Q: How does a binder grip a site that offers an exposed strand, many polar side chains and little hydrophobic surface? The target is an HMA domain-containing protein from Flavobacteriaceae.

Target sequence: MEQLQTITFGVQGNCGMCKSTIEKSVNSVNGVSNSVWESEKKEIEISFNASKTNETAIHNAIAASGYRTDIVPENEEAYKNLPGCCKYTK

Starting minibinder, 87 residues: GLNLLHYSRTRIRFEVRGRTYRALFDRENKGFVIASEDGKTKFSRSELREIARNIVLVVGLPDYNVDEMLKNVVIAKSYREFEKYLQ

This is the structural model for those sequences.
Amino acid sequence: MEQLQTITFGVQGNCGMCKSTIEKSVNSVNGVSNSVWESEKKEIEISFNASKTNETAIHNAIAASGYRTDIVPENEEAYKNLPGCCKYTK
Amino acid sequence: GLNLLHYSRTRIRFEVRGRTYRALFDRENKGFVIASEDGKTKFSRSELREIARNIVLVVGLPDYNVDEMLKNVVIAKSYREFEKYLQ
């Protein structure tokens, strides 16, 4: 049984469509087993195998999808391509 | 010293030798606040070094000197004290 680690950090976003995109982006990172973004707190909780990935790689994946984290600003082109309801206040 | 204002910290939950820990990692100062879920408050340097190695792996700082991290460690006496740092 592989041991999973859990991290929680902030991710900007507005709505359920944002939740789906953010979680899908994180869940696509090799080594991530689950993620849950909470819209009220604007935080994501991620369970993952630290031998396969790490927090830094996960921040970069979220930013590449157009969503800003506490540490990494969003990719500007990806942000511009988000649906209007997902364009959080920068 | 630690500066655990919310803008650069990460909350981490992980297990070492069957004991579950929660940490607040200060990415700027490369230090942390630690609490065990079962309430353990006394740690040897060897135990703290092992905890720090786990945090380094989780965060993605593979070359960072864990002994340097131990200069900036706070051991919370309870989850109530740990949660004060989340403010």
């Amino acid at each position: 049984m592989e041991q999973l680690q859990t991290i929680t950090f902030g991710v900007q976003g507005n709505c359920g469509m944002c939740k789906s995109t953010i979680e899908k982006s994180v869940n696509s990172v090799n080594g991530v087993s689950n993620s849950v973004w909470e819209s009220e707190k604007k935080e994501i909780e991620i369970s993952f195998n630290a031998s396969k990935t790490n927090e830094t790689a996960i921040h970069n994946a979220i930013a590449a999808s157009g969503y800003r984290t506490d540490i990494v600003p969003e990719n500007e082109e990806a942000y511009k391509n988000l649906p209007g309801c997902c364009k959080y206040t920068k | 010293g630690l500066n655990l204002l919310h803008y650069s910290r990460t909350r981490i939950r992980f297990e070492v030798r069957g004991r579950t820990y929660r940490a607040l990692f200060d990415r700027e100062n490369k230090g942390f606040v630690i609490a065990s879920e079962d309430g353990k408050t006394k740690f040897s340097r060897s135990e703290l070094r092992e905890i720090a190695r786990n945090i380094v792996l989780v965060v993605g700082l593979p070359d960072y000197n864990v002994d340097e991290m131990l200069k900036n460690v706070v051991i919370a006496k309870s989850y109530r004290e740990f949660e004060k740092y989340l403010q």

A: It has to replace the water around those polar groups with partners of its own. Here the binder's first strand pairs with the target's, R11 with target T8 and R13 with target T6. Binder T10 and I12 rest against target I7, while R11 and R27 form salt bridges with target E43 and E55. In the binder's first helix, V58 and V59 make backbone hydrogen bonds to target E55 and T56. All structures and binding effects here are computed by a model, not measured. Each variant is compared with the parent sequence, the best design so far.

Q: What do the binder mutations R11V and L57Q do?

A: The variant is predicted to bind more weakly. Valine keeps the backbone pairing but loses the packing against target T8 and the salt bridge to E43. Q57 adds a hydrogen bond to target A50's backbone, apparently too little to compensate.

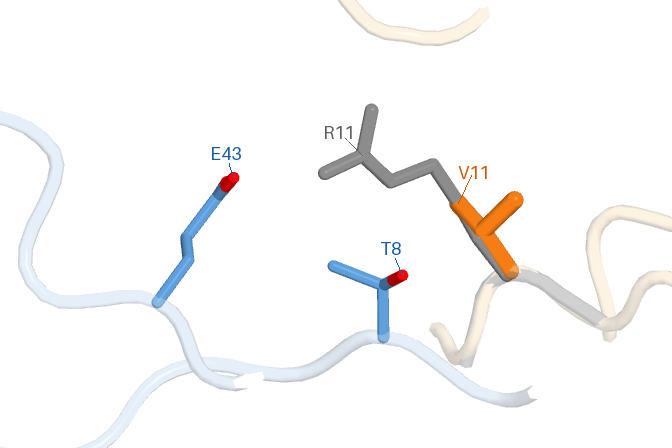
R11V near target T8 and E43, with the old side chain gray, the new one orange and target residues blue. Only one of the repeated predictions is pictured each time, with dashes for its possible hydrogen bonds; the text follows the consensus of the predictions, so the two can differ.

Q: What about I12D with L57A?

A: Predicted binding is far weaker, with no reliable placement of the binder. Aspartate would put a charge against hydrophobic target I7, and alanine would reach less far toward A50. Either could contribute.

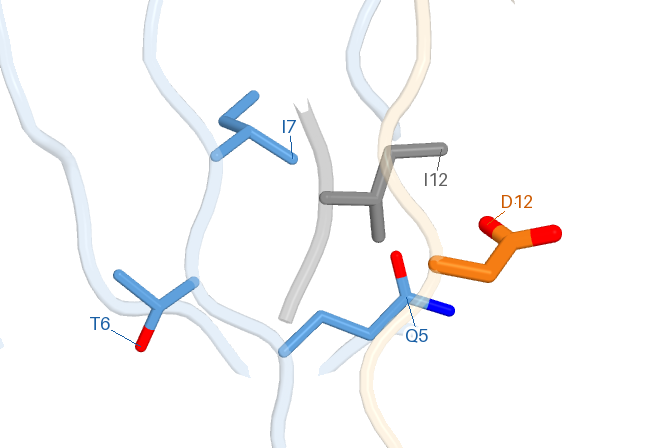
I12D beside target Q5, T6 and I7.

Q: And T10K with V59N?

A: This pair is also expected to bind much more weakly, and its pose is uncertain. Binder T10 both touches target I7 and hydrogen-bonds to E55, a fit that long lysine may not reproduce. V59 bonds through its backbone, so asparagine's effect is harder to read.

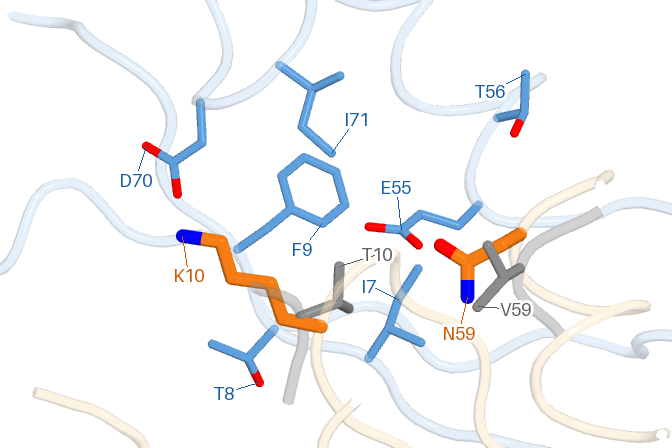
T10K and V59N laid onto the earlier design's pose, with target I7, T8, F9, E55, T56, D70 and I71.

Q: How do F14L and K40R fare?

A: They are predicted to tighten binding, and both enter the parent sequence. Strand position 14 only grazes target Q5 before and after, and loop position 40 makes no lasting contact. The pose shifts and binder E15 gains a backbone hydrogen bond to target Q5, so the benefit may be indirect.

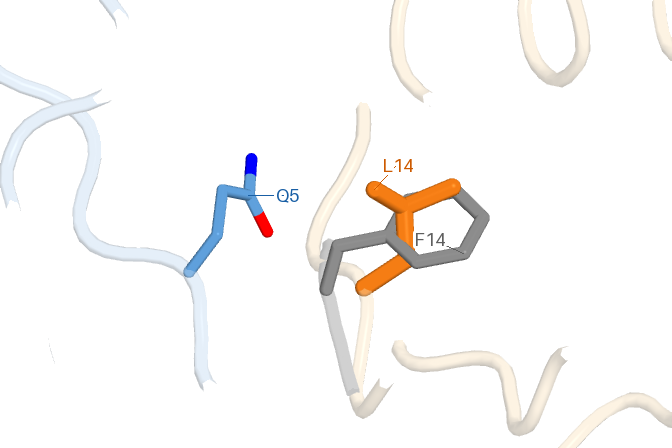
F14L next to target Q5.

Q: What follows from E15G with V59F?

A: Much weaker predicted binding, without a dependable pose. Both positions bond to the target through their backbones. Glycine might loosen the strand, or phenylalanine might crowd the helix near target E55.

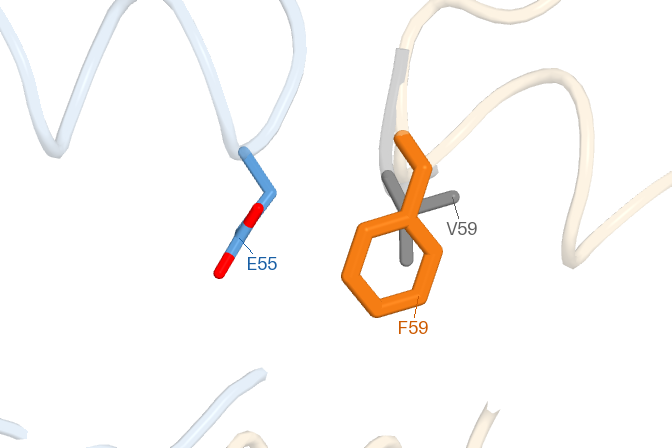
V59F beside target E55.

Q: What if E15R comes with V58A?

A: The model expects weaker binding. Binder R15 loses the hydrogen bonds to target Q3 and Q5. A58 keeps its backbone bond to target E55 but gives up valine's contact with Q5 and F48, probably leaving that patch underfilled.

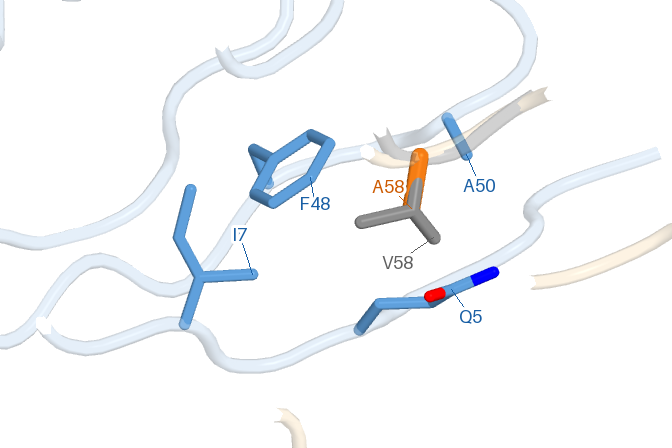
V58A with target Q5, I7, F48 and A50.

Q: How about R11I and V16L, both in the first strand?

A: Together they are predicted to bind far more weakly. Like valine, isoleucine preserves the strand pairing but loses the side-chain contacts with target T8 and E43, which again suggests that arginine's reach and charge matter. L16 loses a faint touch on target Q3, and binder E15 and V59 each lose a backbone bond.

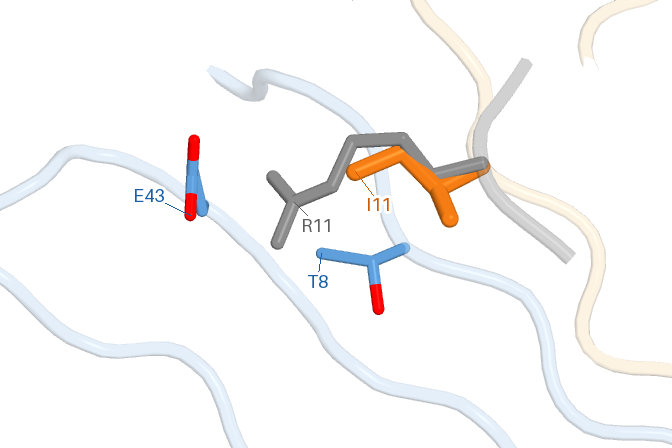
R11I near target T8 and E43.

Q: What happens with H6Q and L14V?

A: Binding is computed to be weaker. Loop position 6 skims target D70 either way, and V14 actually sits closer against target Q5. The contacts don't explain the decline.

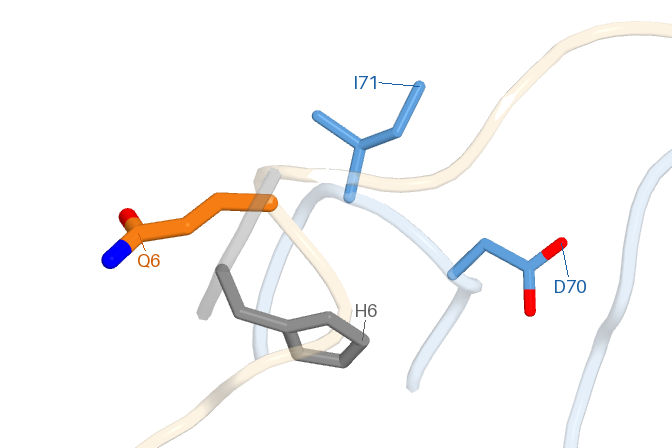
H6Q near target D70 and I71.

Q: And R17S with V58Q?

A: The prediction is much weaker binding, with no settled pose. Binder R17 only brushes target Q3, whereas V58 nestles against Q5 and F48. A longer, polar glutamine there is the likelier problem, though neither mutation appears alone.

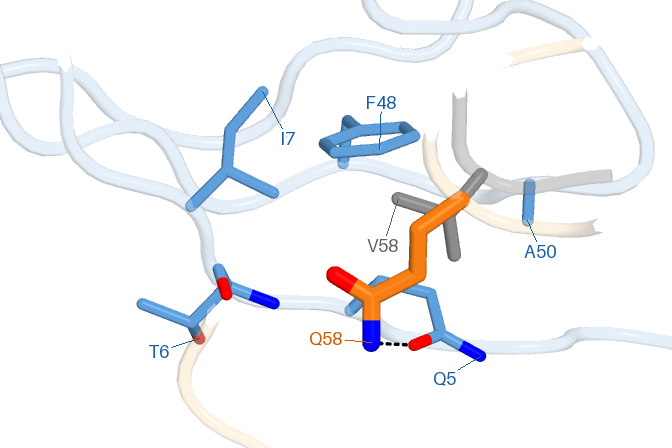
V58Q with target Q5, T6, I7, F48 and A50.

Q: What do two aromatics, R11Y and R17F, bring?

A: This variant is predicted to bind far more weakly and cannot be placed reliably. Tyrosine cannot form a salt bridge with target E43, which fits the other replacements of binder R11. Phenylalanine in the loop near target Q3 may add to the cost.

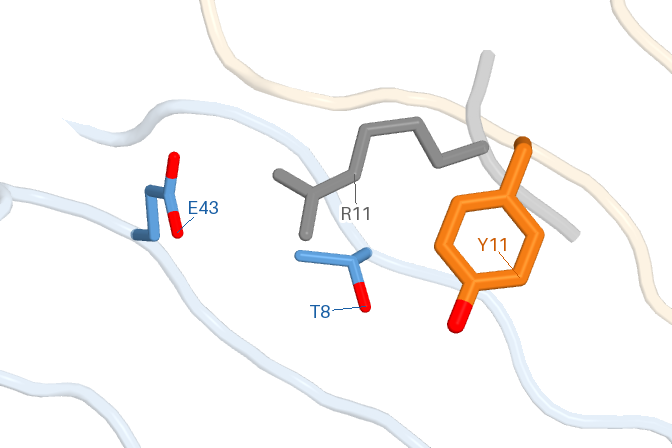
R11Y near target T8 and E43.

Q: What of R13M with G60F?

A: Predicted binding weakens sharply, leaving the pose unresolved. Methionine could in principle keep the backbone pairing with target T6. Binder G60 lies in a loop close to target N54 and T56, where a ring may not fit.

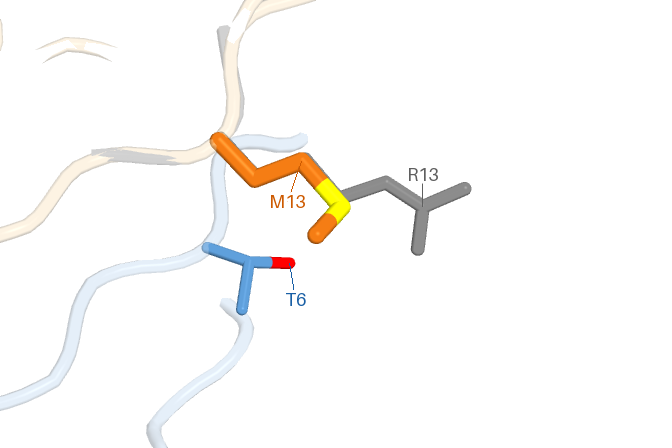
R13M beside target T6.

Q: And R27K with G60L?

A: Again the modelled binding is far weaker, with no trustworthy pose. Lysine keeps the charge but lacks the flat guanidinium of binder R27, which bridges to target E55 while the side chain lies against I71. Both variants that replace G60 fare badly, so losing glycine could equally be responsible.

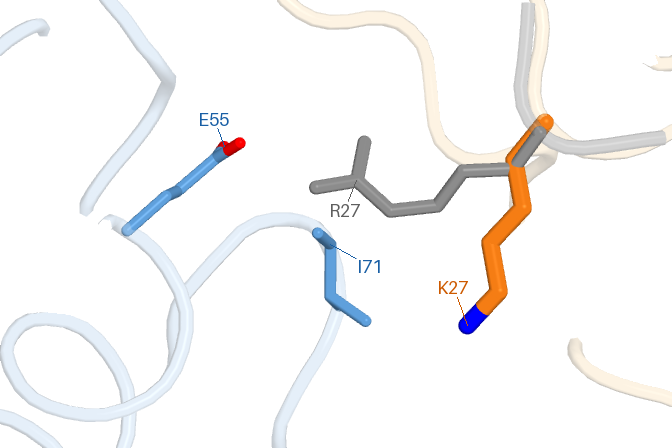
R27K with target E55 and I71.

Q: How does A23V with L57K turn out?

A: It is predicted to bind more tightly and becomes the parent sequence. Binder L57 has only glancing contacts by now, whereas lysine lies against target A50 and hydrogen-bonds to S51. A long chain with a polar tip plausibly suits this loop, although V23, in the second strand with no steady target contact, may help indirectly.

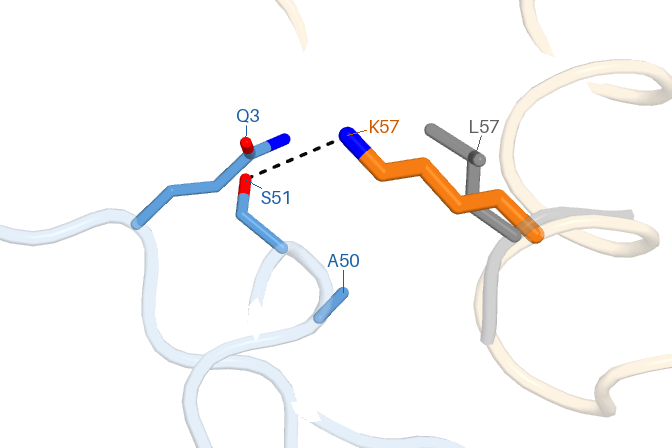
L57K with target Q3, A50 and S51.

Q: What about S8G and V56L?

A: Tighter binding is predicted, so both are carried forward. Loop residue G8 lightly touches target D70 as well as I71, helix position 56 stays off the interface, and binder V59 loses its backbone-to-backbone bond with target T56. These contacts leave the gain unexplained.

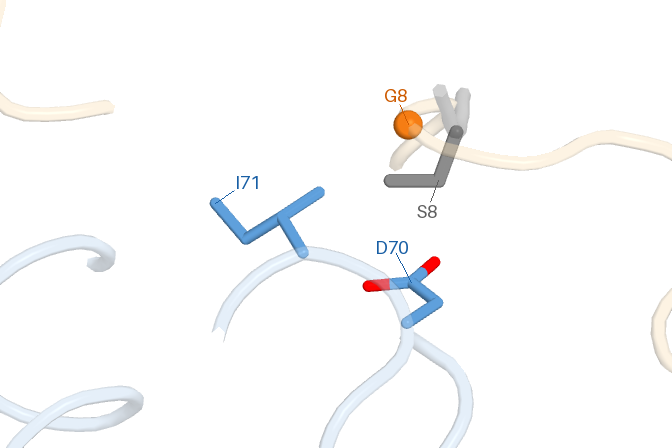
S8G near target D70 and I71.

Q: What comes of I12W with E15R?

A: The variant is expected to bind far more weakly. Tryptophan still meets target I7 and adds a hydrogen bond to Q5, but R15 loses its own bond to Q5. Binder R13 unpairs from target T6, and K57 leaves A50 and S51, suggesting that the larger side chains push the partners apart.

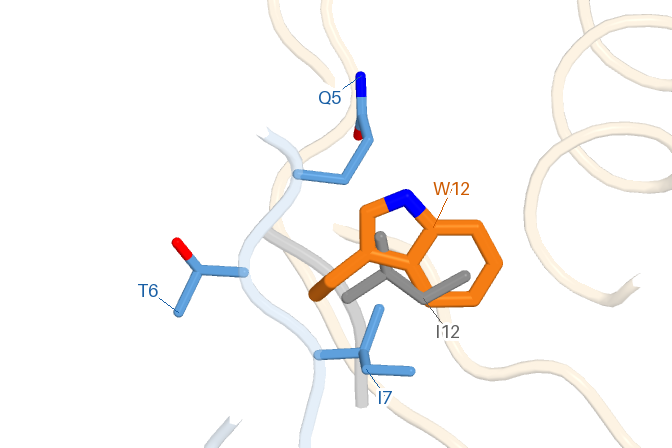
I12W with target Q5, T6 and I7.

Q: And E15N with K57L?

A: Predicted binding is about the same, and the parent sequence stays. Binder N15 keeps the contacts with target Q3 and Q5 and adds a hydrogen bond to the backbone of target L4. L57 loses those with A50 and S51, so a gain and a loss may cancel.

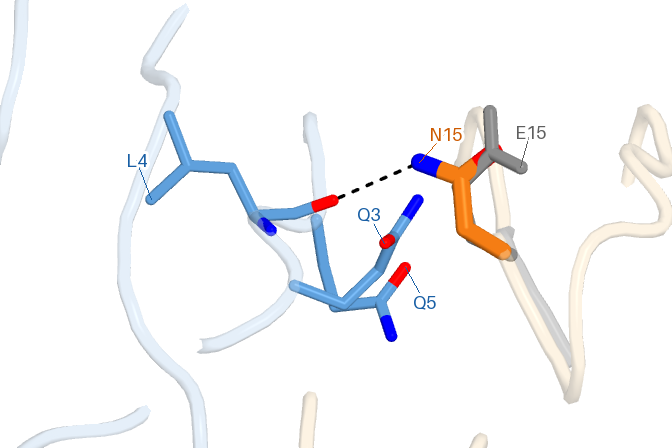
E15N with target Q3, L4 and Q5.

Q: What do L14K and E15D do?

A: They weaken predicted binding greatly, and no clear pose emerges. Aspartate's side chain cannot donate a hydrogen bond as asparagine's does, and it holds its charge nearer the target backbone than glutamate. Both mutations may also destabilize the binder's strand.

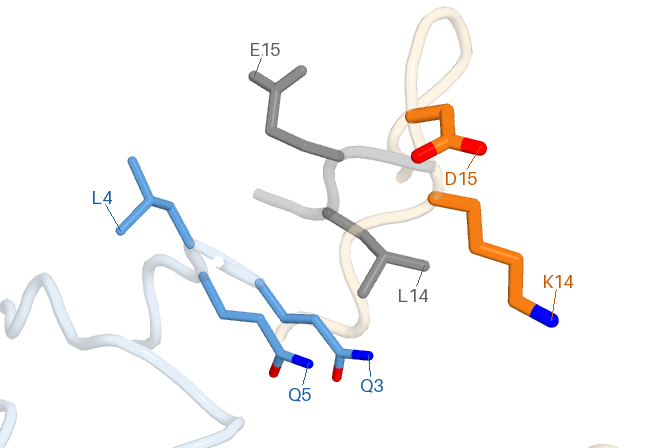
E15D and L14K with target Q3, L4 and Q5.

Q: How about L4Q with L14N?

A: This pair is predicted to bind more weakly. Binder L4 rests on target G10, while glutamine merely grazes K42 and binder L5 takes over at G10. N14 hydrogen-bonds to target Q5, but E15 loses its backbone bond there, so the new bond may be only a trade.

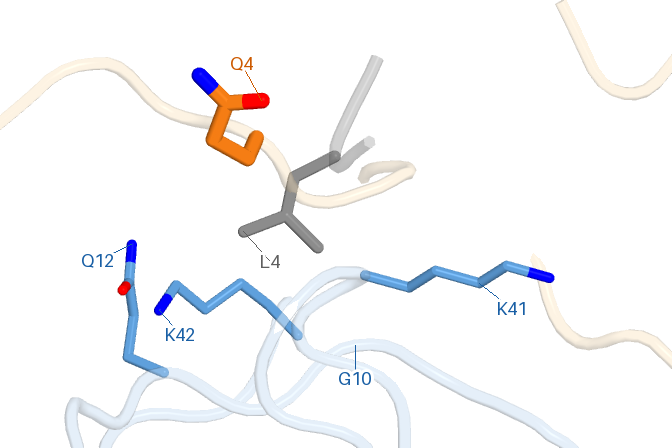
L4Q with target G10, Q12, K41 and K42.

Q: Which design is best overall?

A: The one carrying S8G, F14L, A23V, K40R, V56L and L57K. It is predicted to bind far more tightly than the start, with a confidently modelled interface.

Final sequence: GLNLLHYGRTRIRLEVRGRTYRVLFDRENKGFVIASEDGRTKFSRSELREIARNILKVVGLPDYNVDEMLKNVVIAKSYREFEKYLQ

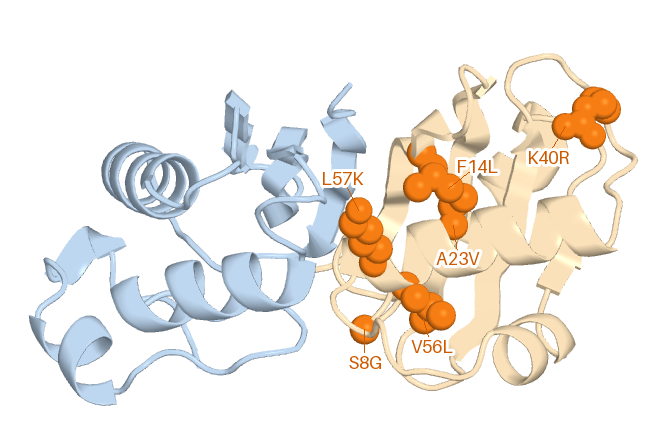
The final complex, target pale blue and binder pale orange, with side chains that differ from the start as orange spheres.

Q: What does this target want from a binder?

A: The predictions favor a strand paired with target T6 and T8 through binder R13 and R11, with arginine's reach and charge toward target E43. Around target I7 they favor compact side chains: T10, which also bonds to target E55, and hydrophobic I12. Binder R27 supplies a salt bridge to E55, and V58 a small hydrophobe against target Q5, with V59 bonding to T56. At the edges, binder L4 and Y7 cover target G10, D70 and I71. Glutamate or asparagine appears to suit position 15, and lysine suits 57 without being essential.

They disfavor uncharged residues at binder position 11, charge or bulk at 12, glycine, arginine or aspartate at 15, alanine or glutamine at 58, and large side chains at 60. Every mutation comes paired with another, so these preferences remain inferences.